Target, a helix-turn-helix transcriptional regulator from Corynebacterium diphtheriae: MEKGETTLAKITKNAPTVARALELKPQQSFEELLRTTGLSQGQLKFALDKLQAVGLVVREGGWGVHGTTYHWSAQT

Starting nanobody: QVQLQQSGGGLVQAGGSLRLSCAASGRTSNILITGWFRQAPGKEREFVGGIIVVADYTTYADSVRGRFTISRDDAKATVYLQMNSLKPEDTAVYYCATRTGGSRIGNPRLYRIWGQGTQVTVSS

Predicted structure:
């Protein structure tokens, strides 16, 4: 059917927003994602943690580490 | 180790349907992503669709979106590709592949474990 906005919302409320941002620019830092998603720091962290736990987001680096970027697994 | 056994496929008229199966055996707990790819003669393997298993998240190539559906049966460690409204351009050898995770679900170079392939032929 559709590629998964409904499925993403089951993971966490803000997962569709994070997915759209990463589909437009697939490699972003946390700060970049704050700008592109418009989420609060807490909202973004929670969504990224949930997405990472299910394998939809891959983090390159560590939480809070300078230069850390987030990648969308489902990018074809 | 993990092994993938494919089944299904065959010859079908345009507009018809087929369901492909990809059954995993061995140490299947490490499988996080299953991808479907296809290869027509003289062409490189191209992404058809995939599933990120824990997320129950599916994505598809634009050429098959709305016609193909991926589902799974966890008890059988099997992933299915339901192909509806088949067109002659869907004719190819179809492969399933698995990986433990990572980005770029559509990149065949990032998959280590592949099924043997199954021929799908769609006549006009």
């Amino acid at each position: 059917m559709e590629k998964g906005e409904t499925t993403l919302a089951k993971i966490t409320k803000n997962a569709p927003t994070v997915a759209r941002a990463l589909e437009l620019k697939p490699q972003q830092s946390f700060e970049e994602l704050l700008r592109t998603t418009g989420l609060s720091q807490g909202q973004l962290k929670f969504a990224l943690d949930k997405l990472q736990a299910v394998g939809l987001v891959v983090r390159e680096g560590g939480w809070g580490v300078h230069g850390t970027t987030y990648h969308w697994s489902a990018q074809t | 180790q993990v092994q993938l056994q494919q089944s299904g496929g065959g010859l079908v008229q345009a507009g018809g349907s087929l369901r492909l199966s990809c059954a995993a055996s061995g140490r299947t707990s490490n499988i996080l992503i299953t991808g479907w790819f296809r290869q027509a003669p003289g062409k490189e393997r191209e992404f058809v669709g995939g599933i990120i298993v824990v997320a129950d998240y599916t994505t598809y190539a634009d050429s098959v979106r709305g016609r193909f559906t991926i589902s799974r049966d966890d008890a059988k460690a099997t992933v299915y590709l339901q192909m509806n409204s088949l067109k002659p351009e869907d004719t190819a050898v179809y492969y399933c592949a698995t990986r433990t995770g990572g980005s770029r679900i559509g990149n065949p170079r990032l998959y280590r474990i592949w099924g043997q392939g199954t021929q799908v032929t769609v006549s006009s």

The site combines the target's helix residues Leu8 and Val54, the loop at Gly55 and Leu56, and the strand and tail from His71 to Thr76. The nanobody, numbered sequentially along its chain, meets the helices and loop through CDR2, while CDR3 hydrogen-bonds to the tail. All structures and binding outcomes here are computed predictions, not measurements. Each variant is compared with the template, the best design so far.

## Variant 1

Against the target, Y57F/R104L makes for a worse predicted binder. In the template, CDR2 Tyr57 packs against target Leu8, Leu56, Trp72 and Ala74, while CDR3 Arg104 pairs its backbone with target Ser73. The mutations remove a hydroxyl and a charge, but the variant has no reliable pose to show which matters.

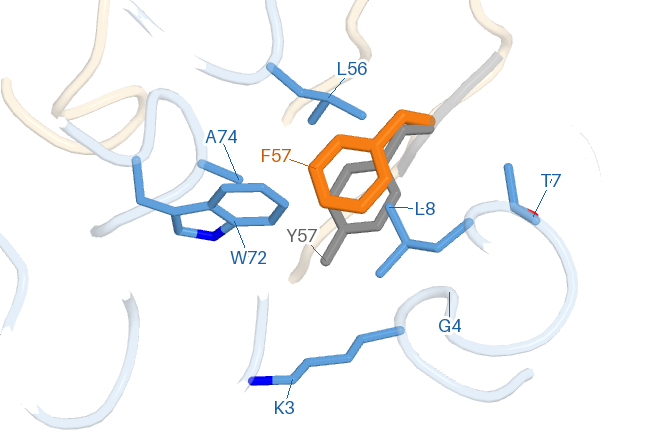
Y57F overlaid on the template pose near target Leu8, Leu56 and Trp72, with the old side chain gray, the new one orange and target residues blue. Here and below, any dashes link polar atoms that lie close in one sampled model; the discussion ignores those that don't recur across predictions.

## Variant 2

All told, the I52H/R104M variant is predicted to bind more weakly. CDR2 Ile52, which rests on target Gly55 and Leu56, becomes a polar ring, and position 104 loses its charge. The resulting placement is uncertain, so contacts cannot explain the decline.

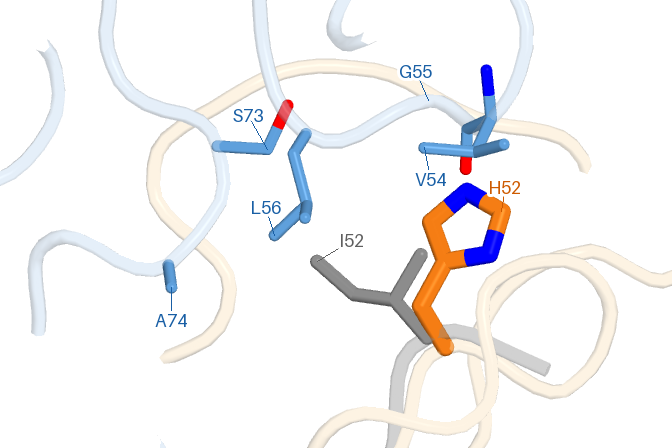
I52H overlaid on the template pose beside target Gly55, Leu56 and Ser73.

## Variant 3

Per the model, binding after Y57D/T58W moves downward, and no dependable pose emerges. Aspartate puts a charge where the binder's aromatic ring met a hydrophobic patch, which is plausibly costly. Tryptophan also adds bulk at Thr58, which only grazed target Lys3.

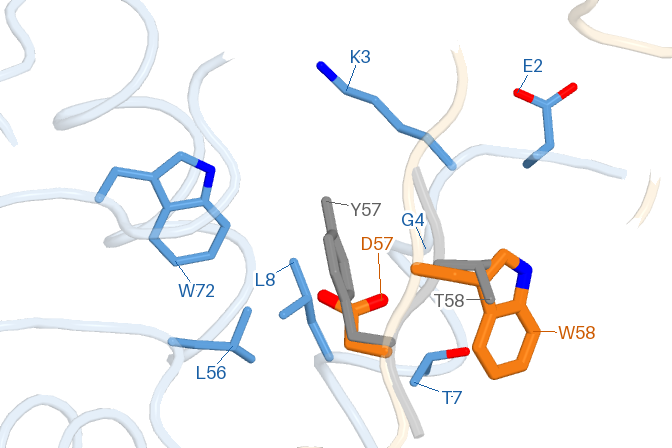
Y57D/T58W overlaid on the template pose near target Lys3, Leu8 and Trp72.

## Variant 4

Introducing Y57W/G102S/R104S lowers predicted affinity. The larger ring may not fit where Tyr57 sat, but the binder's Gly102 and Arg104, whose backbones bond to target Ser73, change too. Without a trustworthy pose, these effects cannot be separated.

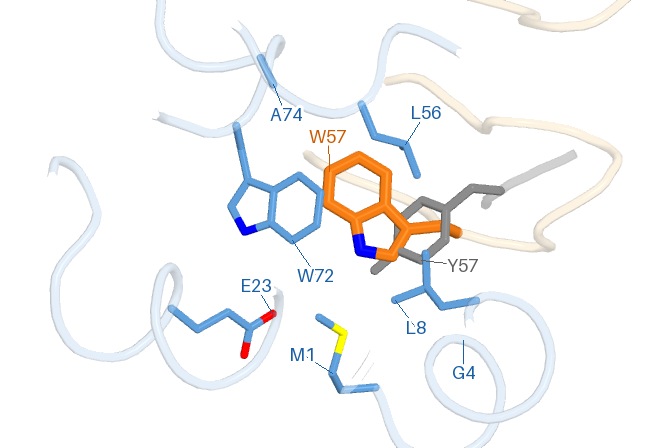
Y57W near target Leu8, Glu23, Leu56 and Trp72.

## Variant 5

The sequence containing S103A/G106I is expected to bind more loosely, and its pose is unresolved. Both CDR3 residues made only glancing contact, Ser103 around target Trp72 and Gly106 at target Gln75 and Thr76. Replacing glycine with a branched residue may restrict the loop's shape.

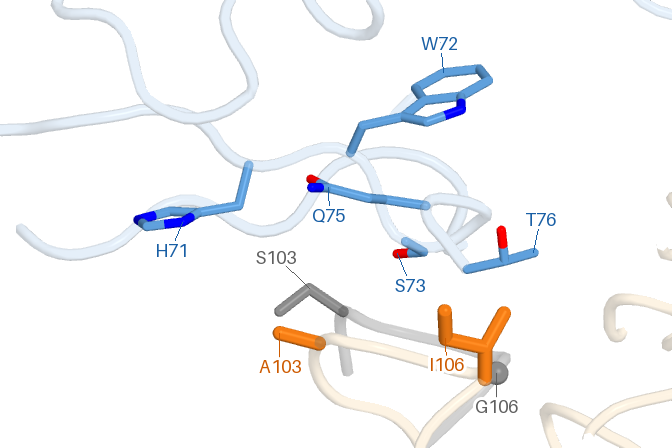
S103A/G106I overlaid on the template pose along target His71 to Thr76.

## Variant 6

With V54R/G101L/R104M, binding is expected to increase, and this variant becomes the template. Met104 keeps the backbone bond to target Ser73 and the packing on Gln75, and adds a backbone bond to Gln75. The binder's Arg54 packs on target Val54 as its valine did, and Leu101 newly brushes target Gly55.

Closer pairing with the tail may contribute. However, R104M also appears in the weaker variant 2, so it cannot take the credit alone.

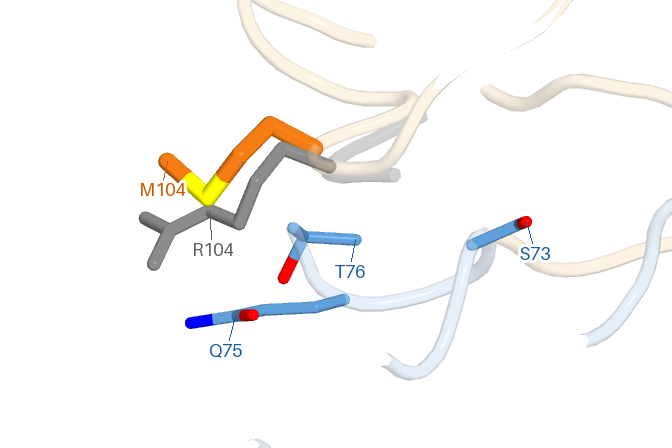
R104M beside target Ser73, Gln75 and Thr76.

## Variant 7

Against the target, I105V/G106V makes for a much worse predicted binder, with no settled pose. In the template, CDR3 Ile105 pairs its backbone with target Ser73 and Gln75 and packs on Ala74. Valine could weaken that packing at position 105 or stiffen the loop at 106.

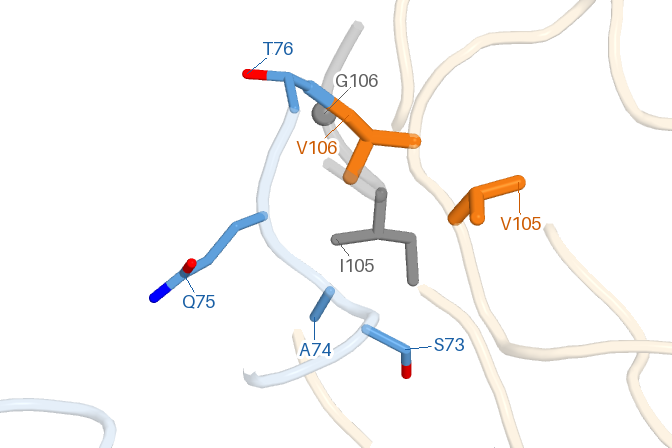
I105V/G106V alongside target Ser73 to Thr76.

## Variant 8

All told, the D56I/S103G/G106F variant is predicted to bind far more weakly. The replaced residues touch the target only lightly, CDR2 Asp56 at target Thr7 and the others along the strand and tail. The model cannot place the variant reliably, although replacement of Gly106 again accompanies a loss.

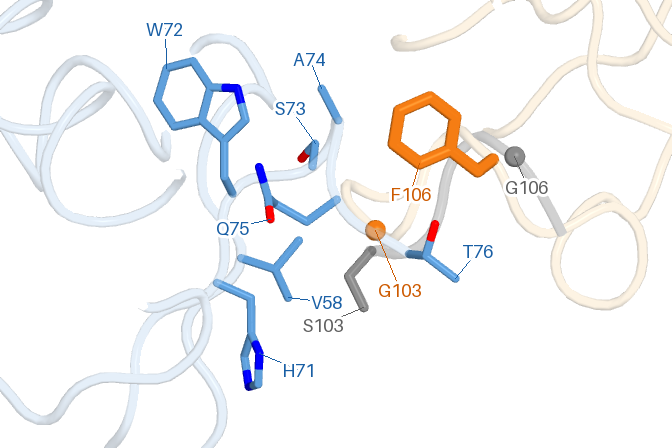
G106F and S103G near target Val58 and His71 to Thr76.

## Variant 9

Per the model, binding after I52T/I105P moves sharply downward, leaving the pose undetermined. Proline lacks an amide hydrogen and constrains the backbone, so it probably disrupts pairing with target Ser73 and Gln75. Threonine also offers less nonpolar surface where the binder's Ile52 met target Gly55, Leu56, Ser73 and Ala74.

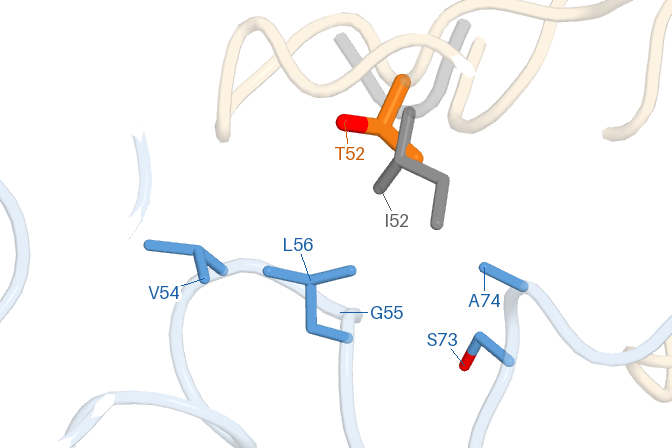
I52T overlaid on the template pose near target Gly55, Leu56 and Ala74.

## Variant 10

Introducing Y57K/S103N/M104S greatly lowers predicted affinity, and no credible pose is found. In this template, Tyr57 adds a hydrogen bond with target Glu23 to its hydrophobic packing. Lysine might reach that acid but cannot supply a ring, while serine shortens the side chain that lay against target Gln75. Asn103 may also contribute.

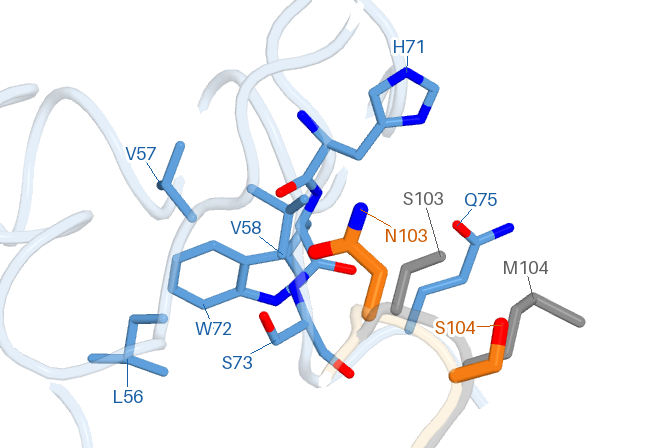
S103N/M104S overlaid on the template pose near target Val58, Trp72, Ser73 and Gln75.

## Variant 11

The sequence containing I52H/S103G is expected to bind far more tightly and becomes the template. His52 retains isoleucine's packing on target Gly55, Leu56, Ser73 and Ala74, and adds hydrogen bonds to the Gly55 backbone and to Ser73. Its ring thus appears to suit a site that is partly nonpolar and partly polar.

The backbone of Gly103 now bonds to target Ser73, while those of Gly102 and Met104 no longer do. Met104 gains packing on target Trp72, CDR1 Leu32 settles against target Val54 and Gly55, and Tyr57 loses its bond to target Glu23.

Each mutation appears earlier in a weaker design (variants 2 and 8). The gain may therefore depend on their combination or on the surrounding sequence, with glycine perhaps letting CDR3 adjust around the histidine.

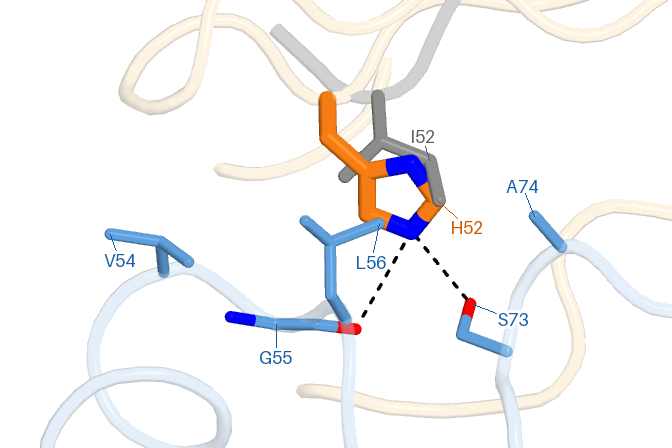
I52H among target Val54, Gly55, Leu56, Ser73 and Ala74.

## Variant 12

With L32E/I105L, binding is expected to decrease steeply, and the pose is unreliable. Glutamate brings a charge to the binder's nonpolar contact with target Val54 and Gly55. Leucine preserves hydrophobicity at position 105 but shifts the branch point, which could alter its fit against target Ser73 and Ala74.

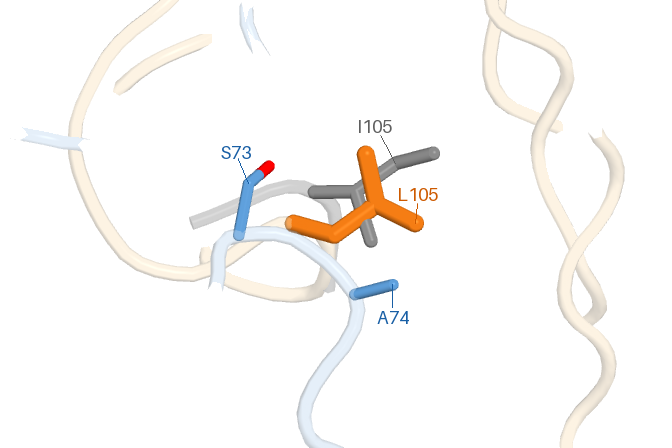
I105L overlaid on the template pose beside target Ser73 and Ala74.

## Variant 13

Against the target, I33D/D56R makes for a much worse predicted binder that cannot be placed with confidence. The binder's Ile33 and Asp56 merely skim target Ser73 and Thr7, respectively, so contacts explain little. Adding one charge and reversing another may disturb the nanobody's own loops.

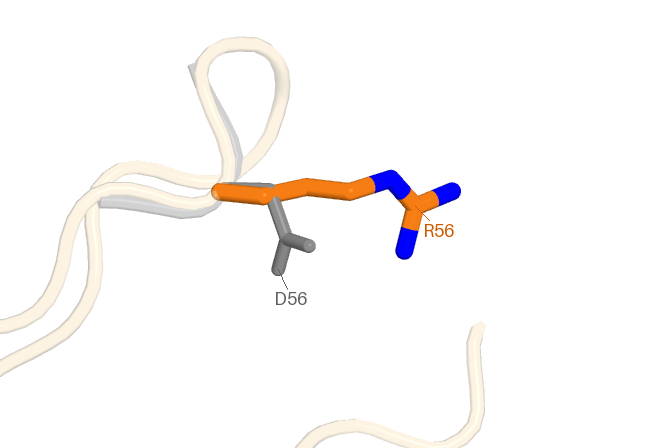
D56R overlaid on the template pose, with no target residue close enough to draw.

## Variant 14

All told, the H52V/G103F variant is predicted to bind far more weakly and lacks a convincing pose. Valine cannot make the side-chain hydrogen bonds that His52 forms with target Gly55 and Ser73. Phenylalanine adds bulk where the Gly103 backbone approaches Ser73. Either change could account for the loss.

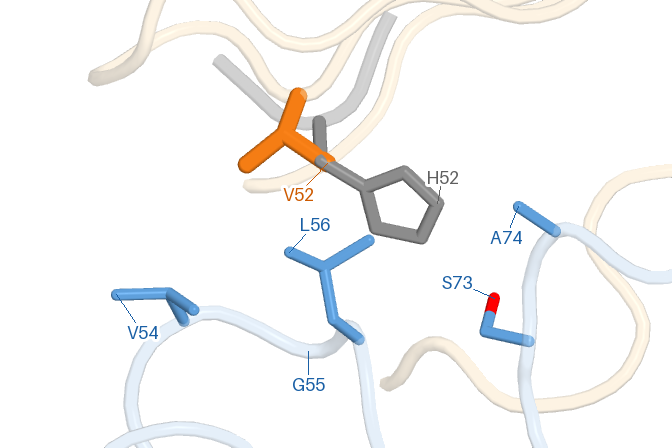
H52V overlaid on the template pose near target Gly55, Leu56 and Ser73.

## Variant 15

Per the model, binding after T59N/I105E moves steeply downward, with no firm placement. CDR2 Thr59 and CDR3 Ile105 both pack on target Ala74. More polar replacements are probably poor partners for its methyl group.

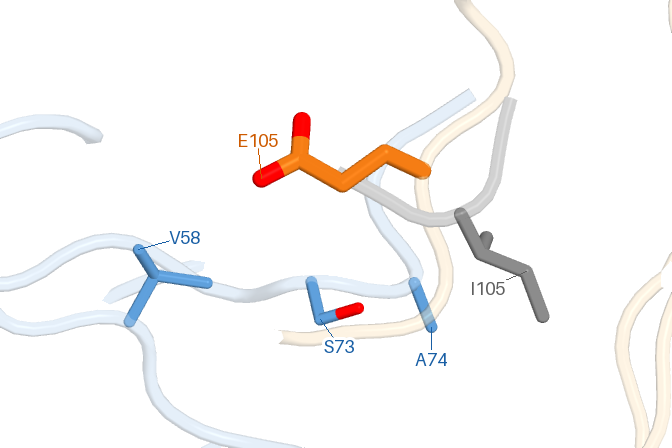
I105E overlaid on the template pose near target Val58, Ser73 and Ala74.

## Variant 16

Introducing L32I/I105K greatly lowers predicted affinity, and the pose remains uncertain. The mutations reshape the binder's contact with target Val54 and Gly55 and put a positive charge beside target Ala74. Nonpolar and charged replacements of Ile105 have now all accompanied losses, suggesting a need for its particular shape, though none is tested alone.

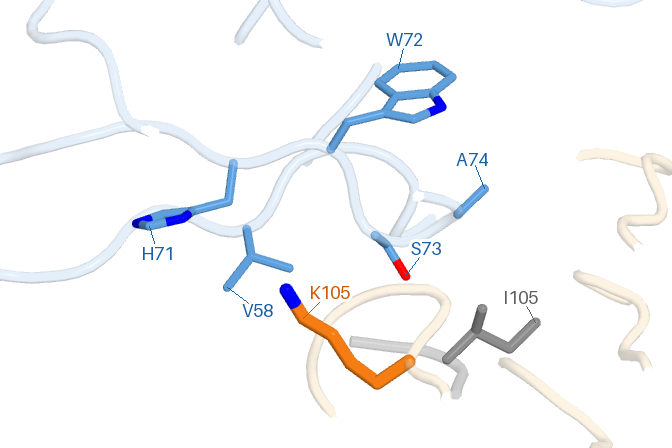
I105K overlaid on the template pose near target Trp72, Ser73 and Ala74.

## Variant 17

The sequence containing T59I/M104E is expected to bind far more loosely, with no well-defined pose. Met104 lies against target Trp72 and Ser73, and a carboxylate is likely a poorer partner than methionine for the indole ring. Isoleucine at position 59 may also crowd target Ala74.

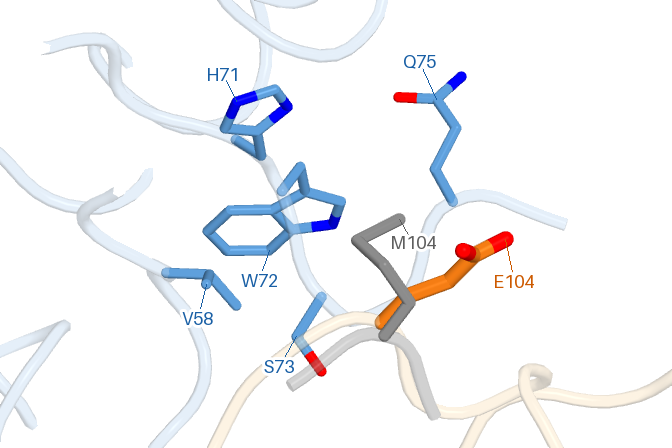
M104E overlaid on the template pose near target Trp72, Ser73 and Gln75.

## Variant 18

With G102K/G103S, binding is expected to decrease sharply, and the model finds no secure pose. In the template, Gly102 grazes target Val58 and Gly103 bonds to target Ser73. Side chains here may hinder the turn CDR3 takes in this design, although the accompanying lysine obscures the effect of restoring Ser103.

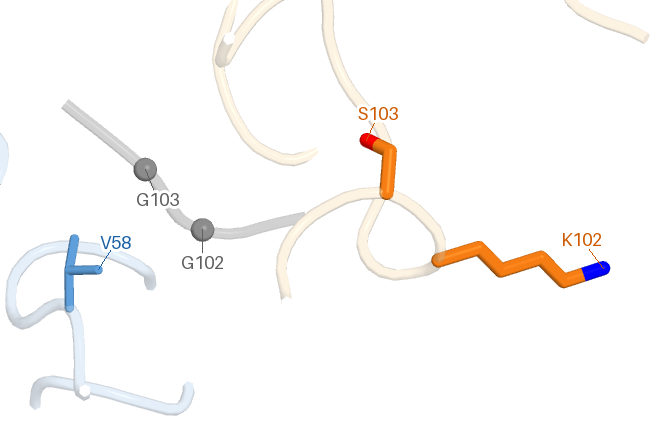
G102K/G103S overlaid on the template pose near target Val58.

## Variant 19

Against the target, R54K/R99Q makes for a better predicted binder, and both mutations are kept. Lys54 packs on target Val54 as arginine did, and CDR3 position 99 makes no persistent target contact before or after. The binder's Leu32 loses its packing on target Gly55, and Ala55 its packing on target Leu56. These contacts do not explain the gain.

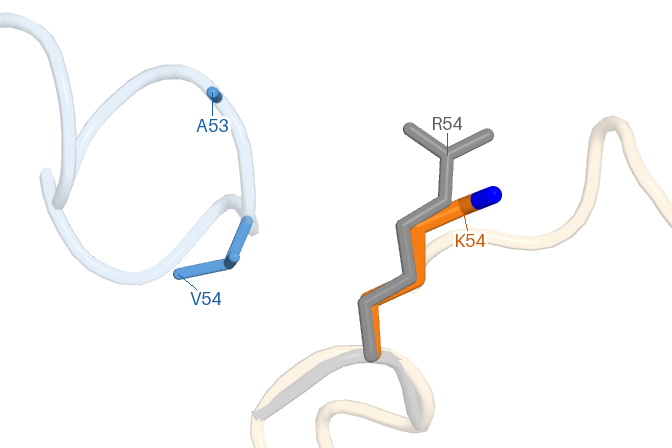
R54K beside target Ala53 and Val54.

## The resulting design

Variant 19 is the best design overall. It carries I52H/V54K/R99Q/G101L/S103G/R104M relative to the start, has a confidently modelled interface and is predicted to bind far better.

Final nanobody: QVQLQQSGGGLVQAGGSLRLSCAASGRTSNILITGWFRQAPGKEREFVGGIHVKADYTTYADSVRGRFTISRDDAKATVYLQMNSLKPEDTAVYYCATQTLGGMIGNPRLYRIWGQGTQVTVSS

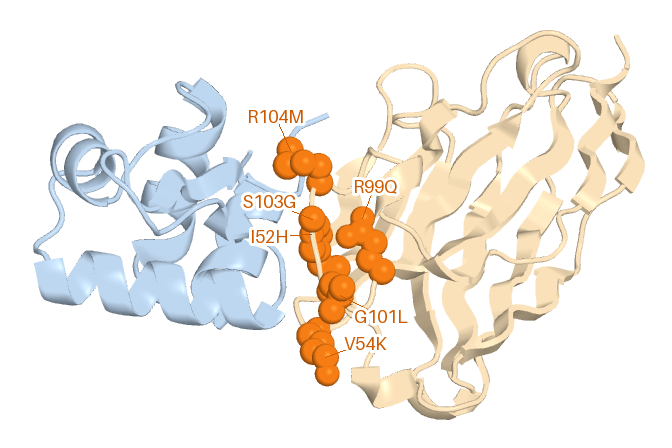
The final complex, with the target pale blue, the binder pale orange and side chains that differ from the start shown as orange spheres.

## What the predictions favor

On the CDR2 side, the predictions favor tyrosine at position 57, spread across target Leu8, Leu56 and Trp72. They favor histidine at 52, which both packs and hydrogen-bonds between target Gly55 and Ser73, in a design that also has Gly103. Lys54 and Ala55 cover target Val54, Thr59 meets target Ala74, and framework Phe47 rests on target Thr76.

In CDR3, they favor a backbone able to hydrogen-bond to target Ser73 through Gly103 and Ile105. The preferred side chains are flexible, uncharged methionine at 104, against target Trp72 and Gln75, and isoleucine at 105, against target Ala74.

Every variant changes several residues, so these preferences are inferences. On that basis, the changes to avoid are replacing Tyr57 or Ile105, especially with a charged residue or proline at 105, placing an acid at 32 or 104, and adding side chains at Gly102, Gly103 or Gly106.